The binding site on L-rhamnose mutarotase from Alphaproteobacteria posed a problem of mixed chemistry. Its helices and loops set arginines and glutamates beside exposed tryptophan, proline, leucine and tyrosine, so an antibody had to accommodate both signs of charge as well as nonpolar surface.

Target sequence: MGDLGLHVSGFVLRVRPGKTEEYKRRHAEIWPEMLRALRASGVVSYDIFLNEPNRMVFGHLFRRHALDPNVPEDPVIIRWRGYMADVLEMAGDQPLREPLEHVFHMEFDTGVHPDAVRDA

Starting antibody Fv: VH: QVQLVESGGGLVKPGGSLRLSCAASGFTFSKNPMNWVRQAPGKGLEWVGRIGNKTLSYTTDHAAPVKGRFAISRDDSENTLYLQMNSLKTEDTAVYYCTTELLIITEDDIYRVAVWGQGTMVTVSS VL: DIQMTQSPSSLSASVGDRVTITCRAGQSIYPTLNWYQQKPGKAPKLLIYAADDLQSGVPSRFSGSGSGTDFTLTISSLQREDFATYYCQQGYEGRSFGGGTKVEIK

Predicted structure:
């Protein structure tokens, strides 16, 4: 599983009352530099799912590698966090983030594959 | 060839109505929020309103001077944006542009490109 | 609607001059700020998006900066083709424009 597999993350954020449409709009108009920062950090794919009745968004992303704690966070990500502060529930200067336990992964083989994708 | 082409402008009396169209080609229209912008002769640019894509549930937003009088709609199957203008006033006289910003993702870069039509003239006059 | 106050409304300059145009928003909007150039009879052309990102094909003499409510477009060495009207536009809530800055030949 080690360094040859994708690293998966799941988390929940909560949208402030009345801010669900603005949350969606900001992602539809996501900054190109934010996408550049995500790609540079090793993100392969990133989905966000909305449960609107409970104002919950579920993040699900894959990275090529674990985040390196010795690499400073990209300033663009810090700016995005500040930008989103008026639509997300916050814990201090960070969105209130609830990590999710990864409990299942399955992937169908698409043919000859030299290495297997593994859980993080 | 990425292109936006407005049509439907013309001369109309105060209190009248007019419907503008904007034909899109060369990009995935249905994925992009769209805007209307106007410019009165010799004056600055004025945002009129916008309409979201399907993800945004096609929500609309209008500038205060036109709110309640103008309605924005779209037909994703026809790649066409519309502006319905009712209760027209002389101050609505302008060139009307449709516009959008495309997000371009390549292996080497990620950036935005603005697309504007050539505009269609609306004259509101007695 | 977010008020966008652009200054100056016009300026006169010579080729080679450094030109600075400012835009102030009625609330914090960083980085959702575009700069447009418009020449007579033409549709506007995007120069800068997200406050400081240069549009493809725009010369490097154009630059943008800003924070919170205050934004600046700079032309480091004005060229003959830069005589035009410049507009800021916010993208935070709606897409309102500033009043414009006409850059004229001195």
């Amino acid at each position: 599983m080690g360094d040859l597999g994708l690293h998966v993350s799941g988390f929940v954020l909560r949208v402030r009352p009345g801010k669900t449409e603005e949350y969606k709009r900001r992602h539809a108009e996501i900054w190109p530099e934010m996408l550049r920062a995500l790609r540079a950090s090793g993100v392969v794919s990133y989905d966000i799912f909305l449960n609107e009745p409970n104002r919950m968004v579920f993040g699900h992303l894959f990275r090529r590698h674990a985040l390196d704690p010795n690499v400073p966070e990209d300033p663009v990500i810090i700016r995005w966090r500040g930008y989103m502060a008026d639509v997300l529930e916050m814990a201090g200067d960070q969105p209130l983030r609830e990590p999710l336990e990864h409990v299942f992964h399955m992937e169908f083989d698409t043919g000859v594959h030299p290495d297997a994708v593994r859980d993080a | 060839q990425v292109q936006l082409v407005e049509s439907g402008g013309g001369l109309v009396k105060p209190g009248g109505s007019l419907r503008l169209s904007c034909a899109a080609s060369g990009f995935t229209f249905s994925k992009n929020p769209m805007n209307w912008v106007r410019q009165a002769p010799g004056k600055g640019l004025e945002w009129v309103g916008r309409i979201g894509n399907k993800t945004l549930s096609y929500t609309t937003d209008h500038a205060a001077p036109v709110k309640g009088r103008f309605a924005i709609s779209r037909d994703d199957s026809e790649n066409t944006l519309y502006l319905q203008m009712n209760s027209l006033k002389t101050e609505d006289t302008a060139v009307y542009y449709c516009t959008t910003e495309l997000l371009i993702i390549t292996e080497d870069d990620i950036y935005r490109v603005a697309v504007w039509g050539q505009g269609t003239m609306v004259t509101v006059s007695s | 609607d977010i008020q966008m106050t652009q200054s100056p409304s016009s300026l006169s300059a010579s080729v080679g001059d450094r030109v600075t145009i400012t835009c102030r928003a009625g609330q914090s909007i960083y980085p959702t700020l575009n700069w447009y150039q418009q020449k007579p009879g033409k549709a506007p052309k995007l120069l800068i998006y997200a406050a400081d990102d240069l549009q493809s094909g725009v010369p490097s003499r154009f630059s943008g900066s800003g924070s919170g409510t205050d934004f600046t477009l700079t032309i480091s060495s004005l060229q003959r083709e830069d005589f035009a009207t410049y507009y800021c536009q916010q993208g935070y809530e709606g897409r309102s424009f500033g009043g414009g800055t006409k850059v004229e030949i001195k």

All structures and outcomes here were predicted computationally, and none was tested in the laboratory. Antibody residues are marked HC (heavy chain) or LC (light chain), unmarked residues belong to the target, and numbering is sequential along each chain.

At the start, CDR-H2 lay against Lys24 to Glu29, CDR-H3 reached from Glu29 to Arg39, and the LC loops met Trp31, Arg79 and Tyr83.

## Mutant 1: HC 52 and 56

HC p.Gly52Phe/p.Leu56Ile, in CDR-H2, outperformed the starting design in silico. HC Gly52 had made no steady contact, whereas the phenylalanine packed against Arg25, Ala28 and Glu29. HC Ile56 kept the leucine's contacts with Lys24 and Arg25 but not Ala28. A ring can cover the hydrocarbon stems of charged side chains, which may have helped, although the replacements were not separated. Both were carried forward.

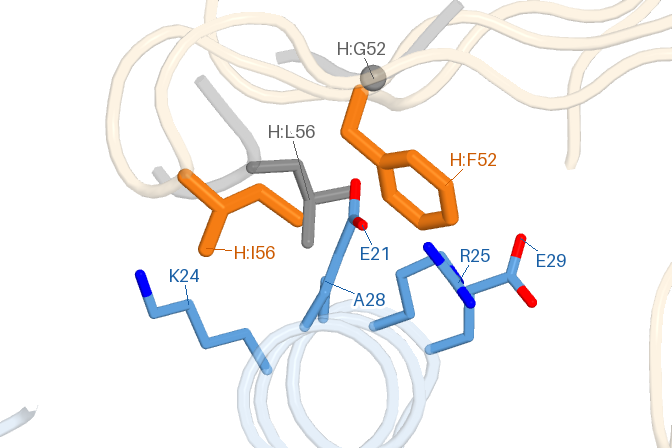
HC p.Gly52Phe/p.Leu56Ile near Glu21, Lys24, Arg25, Ala28 and Glu29, with old side chains gray, new ones orange and target residues blue. Each close-up shows one of several predicted models, with close polar atoms joined by dashes; a bond that most other predictions lack is treated as absent in the text.

## Mutant 2: HC 34 and 56

Predicted affinity decreased with HC p.Met34Phe/p.Ile56Leu, relative to the best design so far. Restoring HC Leu56 recovered the Ala28 contact, while HC 34, in CDR-H1, had no steady target contact with either side chain. The contacts did not explain the decline, and the pair was dropped.

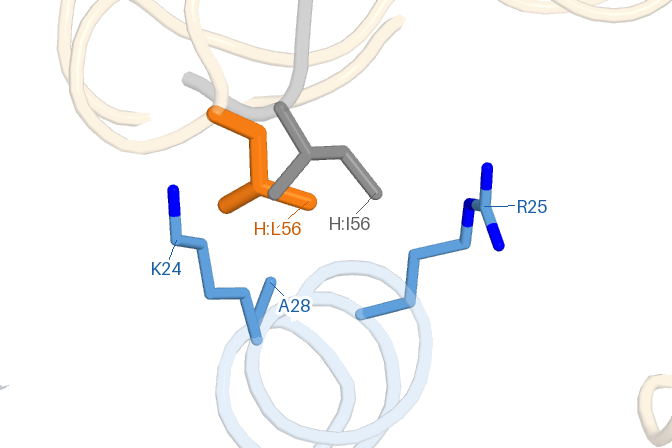
HC p.Ile56Leu beside Lys24, Arg25 and Ala28.

## Mutant 3: HC 111 and LC 31

HC p.Tyr111Gly/LC p.Pro31Ile was predicted to bind worse and was set aside. HC 111 still only grazed Pro32 and Arg36, and LC 31 still rested on Trp31. Among shifts elsewhere, HC Phe52 lost Ala28 and LC Tyr30 stopped packing against Arg79. Adding glycine or removing proline can loosen a loop, so the cost may have been conformational.

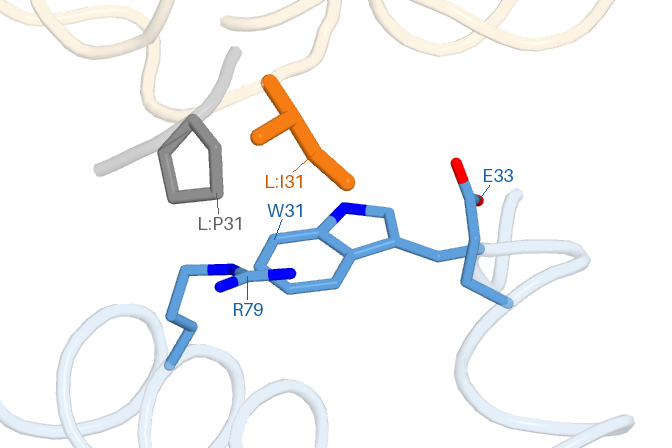
LC p.Pro31Ile with Trp31, Glu33 and Arg79.

## Mutant 4: HC 52 and 105

With HC p.Phe52Lys/p.Ile105Leu, predicted affinity was far lower, and neither replacement was kept. HC Phe52 had covered Arg25, Ala28 and Glu29, while HC Ile105 had scarcely reached Leu35 and Arg39. The mutant could not be placed reliably on the target, so repulsion between the lysine and Arg25 remained a conjecture.

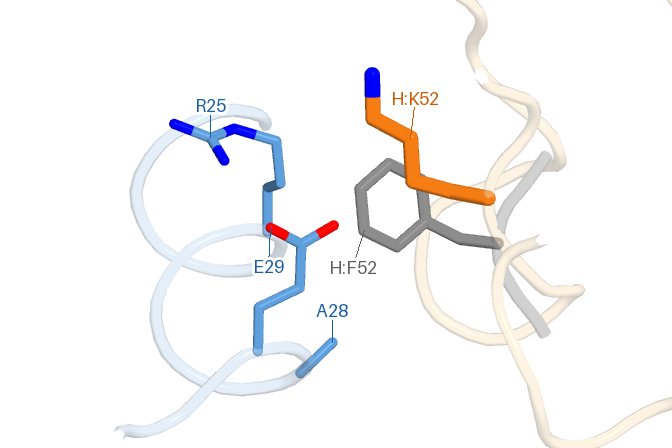
HC p.Phe52Lys shown with Arg25, Ala28 and Glu29.

## Mutant 5: LC 92

LC p.Tyr92Phe, in CDR-L3, left predicted affinity about the same. Removing the hydroxyl eliminated a hydrogen bond to Asp86, but the packing and backbone hydrogen bond with Tyr83 survived. The hydroxyl therefore seemed dispensable, perhaps because water competes for exposed hydrogen bonds. The tyrosine stayed.

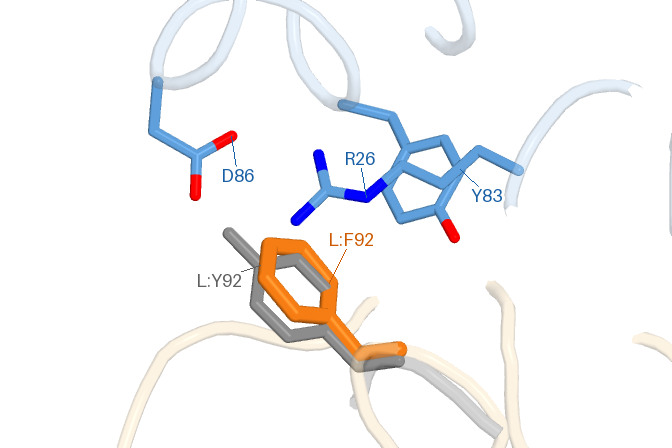
LC p.Tyr92Phe near Arg26, Tyr83 and Asp86.

## Mutant 6: LC 30

LC p.Tyr30Val, in CDR-L1, was predicted to boost binding and was adopted. The tyrosine had leaned on Arg79, whereas valine contacted Trp31, Arg79 and Tyr83. LC Glu93 also reached Glu22, though HC Leu103 lost Pro32 and LC Pro31 lost Trp31. A compact, branched side chain apparently fitted this aromatic patch better than another ring.

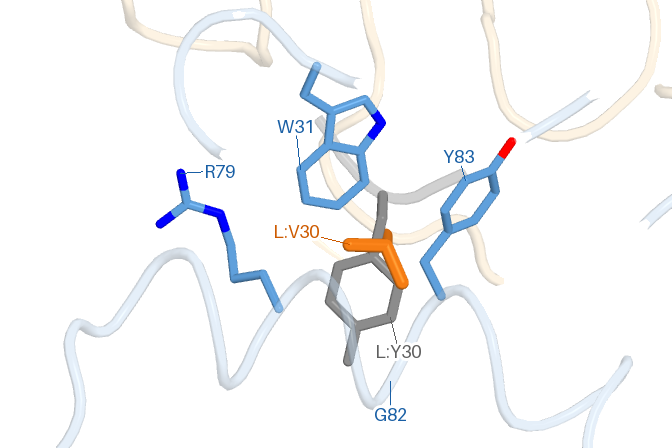
LC p.Tyr30Val among Trp31, Arg79, Gly82 and Tyr83.

## Mutant 7: LC 31 and 49

Predicted affinity increased with LC p.Pro31Thr/p.Tyr49Ser, which became the best design so far. LC Thr31 lay against Arg79, as the proline by then had. In the framework, LC Ser49 gave up the tyrosine's hydrogen bond to Arg36, and elsewhere HC Pro33 gained contact with Glu29. These changes offered no clear reason for the gain.

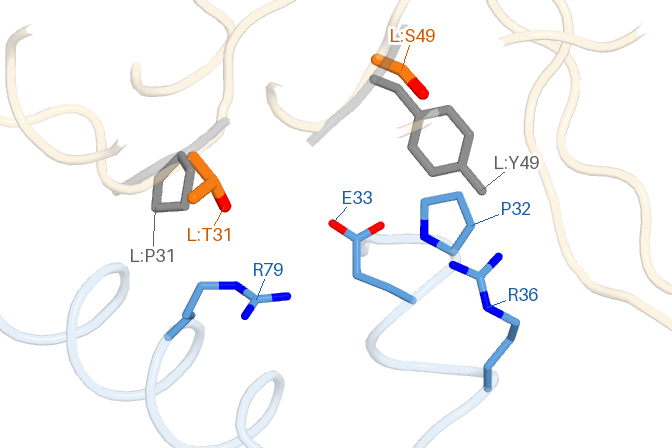
LC p.Pro31Thr/p.Tyr49Ser with Pro32, Glu33, Arg36 and Arg79.

## Mutant 8: HC 103 and LC 30

HC p.Leu103Ile/LC p.Val30Phe underperformed in silico and was discarded. HC Ile103 added Pro32 to the existing Leu35 contact, and HC Arg112 gained a salt bridge to Glu33 but lost its hydrogen bond to the Ile30 backbone. LC Phe30 kept Tyr83 and exchanged Arg79 for Gly82. The result fitted a preference for a small residue at LC 30, though either replacement could have been responsible.

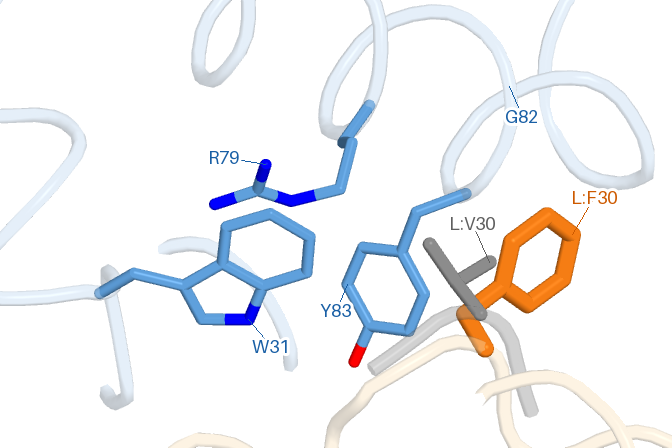
LC p.Val30Phe beside Trp31, Arg79, Gly82 and Tyr83.

## Mutant 9: HC 110 and 111

HC p.Ile110Glu/p.Tyr111Gln, in CDR-H3, was predicted to diminish binding greatly. HC Glu110 retained the isoleucine's contacts with Pro32, Leu35 and Arg36 and turned its Arg39 packing into a salt bridge, while HC 111 stayed peripheral. Placing a carboxylate against nonpolar Pro32 and Leu35 may have cost more than the bridge repaid, and losing the neighboring ring may also have mattered. Neither was retained.

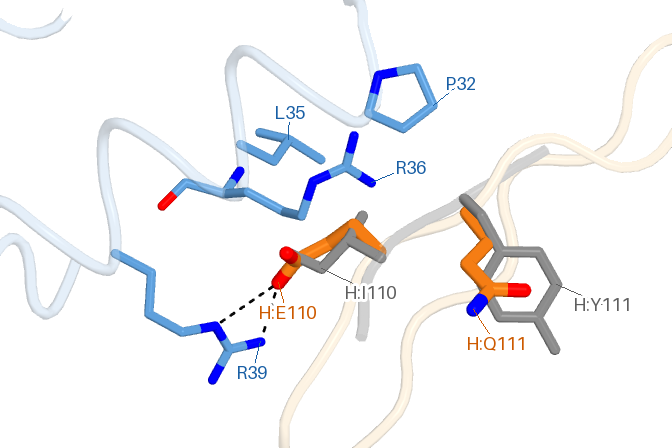
HC p.Ile110Glu/p.Tyr111Gln facing Pro32, Leu35, Arg36 and Arg39.

## Mutant 10: HC 101 and LC 91

HC p.Glu101Tyr/LC p.Gly91Asn was predicted to bind better, and both replacements were kept. HC 101 had no steady target contact before or after, and LC 91 only brushed Tyr83. HC Arg50 took over from HC Pro33 in packing against Glu29. Direct contacts did not account for the improvement, which may have come from the shaping of the CDR3 loops.

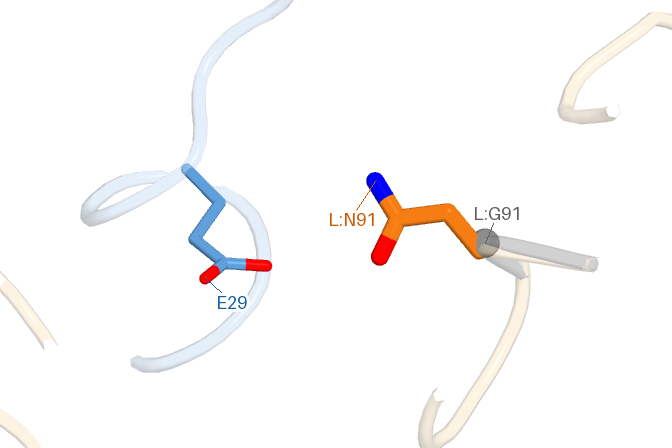
LC p.Gly91Asn shown with Glu29.

## Mutant 11: HC 56 and 110

Predicted affinity decreased sharply with HC p.Ile56Pro/p.Ile110Arg, so the pair was dropped. HC Pro56 kept Lys24 but traded Arg25 for Ala28. HC Arg110 preserved the isoleucine's contacts while bringing positive charge close to Arg39. Repulsion, burial of a charge, or proline's constraint on CDR-H2 could each have contributed.

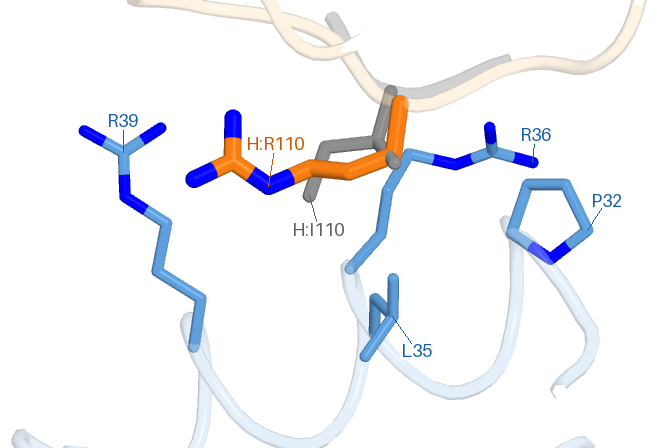
HC p.Ile110Arg against Pro32, Leu35, Arg36 and Arg39.

## Mutant 12: HC 33

HC p.Pro33Ser, in CDR-H1, performed about as well in silico as the best design so far and was not adopted. The proline had hardly touched Ala28 and Glu29, whereas serine hydrogen-bonded to Glu29. That carboxylate already had HC Arg50 and LC Arg95 as partners, so another may have added little.

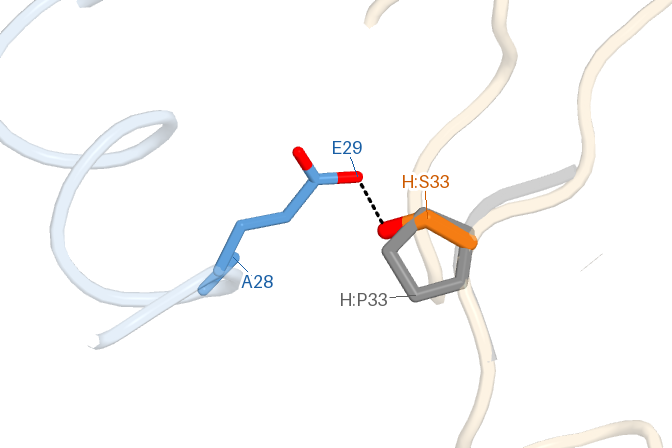
HC p.Pro33Ser near Ala28 and Glu29.

## Mutant 13: HC 52

For HC p.Phe52Asp, predicted affinity was lower. The aspartate formed a salt bridge with Arg25 in place of the ring's packing across Arg25, Ala28 and Glu29. Farther away, the bridge between HC Asp109 and Arg36 disappeared. This single replacement suggested that broad nonpolar coverage was worth more here than a matching charge, and the phenylalanine stayed.

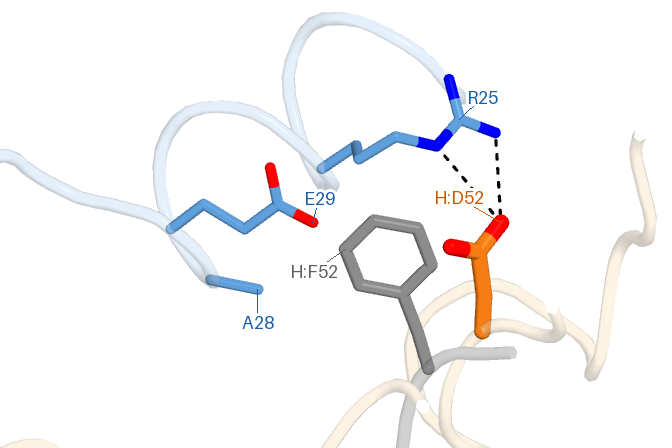
HC p.Phe52Asp beside Arg25, Ala28 and Glu29.

## Mutant 14: HC 52 and LC 93

HC p.Phe52Lys/LC p.Glu93Leu underperformed by a wide margin in silico and was rejected. HC Lys52 lost the ring's packing and merely skimmed Arg25. LC Leu93 removed a like-charge pairing with Glu22, along with the contact itself. Both mutants carrying HC Lys52 fared very poorly, which cast suspicion on the lysine, although it was never tested alone.

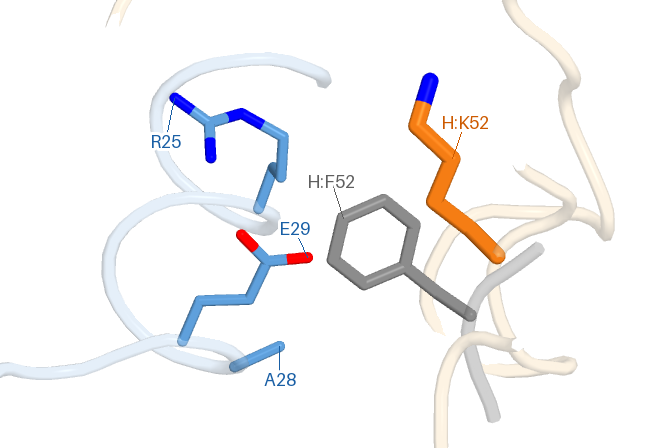
HC p.Phe52Lys near Arg25, Ala28 and Glu29.

## Mutant 15: LC 92

LC p.Tyr92Glu was predicted to diminish binding and was not kept. The tyrosine had packed and hydrogen-bonded with Tyr83 and Asp86, but glutamate made only glancing contact with Tyr83. LC Thr32 also lost Trp31 and Tyr83. Since phenylalanine had been tolerated, the ring seemed the important feature, and a negative charge near Asp86 was probably unwelcome.

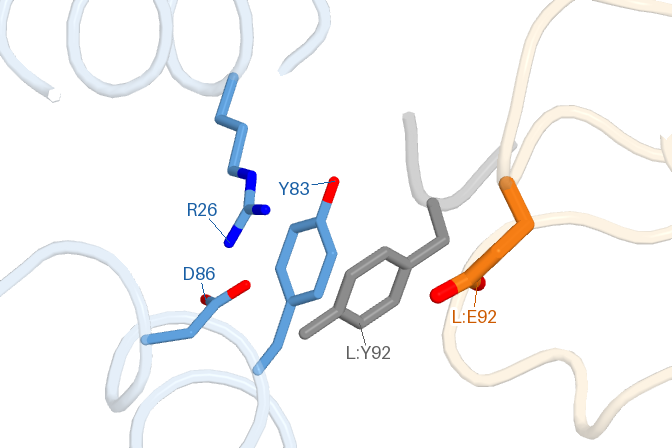
LC p.Tyr92Glu with Arg26, Tyr83 and Asp86.

## Mutant 16: HC 106

With HC p.Thr106Asn, in CDR-H3, predicted affinity was essentially unchanged. Both residues made a backbone hydrogen bond to Arg39, an interaction that plausibly depended little on the side chain. The threonine was retained.

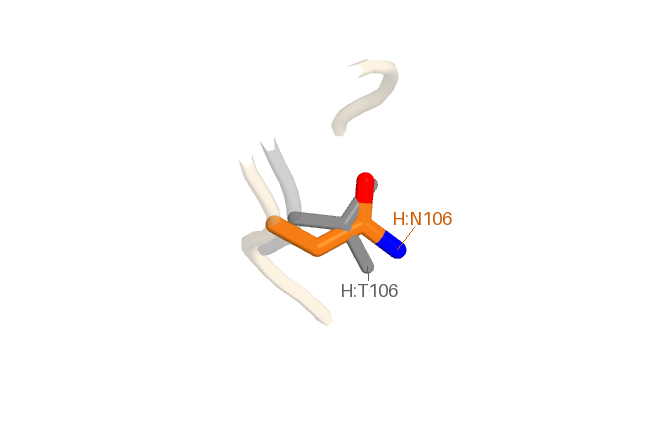
HC p.Thr106Asn, with no target residue near enough to be drawn.

## The final design and the target's preferences

Mutant 10 was the best overall and was predicted to bind far better than the start, with a confidently modelled interface. It carried HC p.Gly52Phe/p.Leu56Ile/p.Glu101Tyr and LC p.Tyr30Val/p.Pro31Thr/p.Tyr49Ser/p.Gly91Asn.

Final sequence: VH: QVQLVESGGGLVKPGGSLRLSCAASGFTFSKNPMNWVRQAPGKGLEWVGRIFNKTISYTTDHAAPVKGRFAISRDDSENTLYLQMNSLKTEDTAVYYCTTYLLIITEDDIYRVAVWGQGTMVTVSS VL: DIQMTQSPSSLSASVGDRVTITCRAGQSIVTTLNWYQQKPGKAPKLLISAADDLQSGVPSRFSGSGSGTDFTLTISSLQREDFATYYCQQNYEGRSFGGGTKVEIK

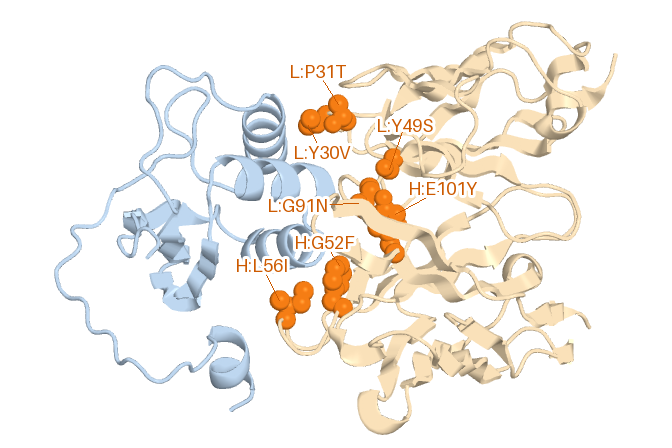
The final complex, with the target pale blue, the antibody pale orange and side chains that differ from the start as orange spheres.

Despite the target's many charges, the predictions favored nonpolar side chains at the main packing positions. These were an aromatic ring at HC 52 over Arg25, Ala28 and Glu29, a compact valine at LC 30 against Arg79 and Tyr83, and tyrosine or phenylalanine at LC 92 on Tyr83. Paired replacements gave less direct support for isoleucine at HC 56, beside Lys24 and Arg25, and at HC 110, over Pro32 and Leu35. Around them, the favored design kept salt bridges from HC Arg50 and LC Arg95 to Glu29, and from HC Asp109 and LC Asp53 to Arg36, though none of these residues was varied.

The predictions argued against charge at HC 52 and LC 92, probably at HC 110 too, and against a bulky ring at LC 30. They favored keeping nonpolar packing even where a charged replacement offered a new salt bridge.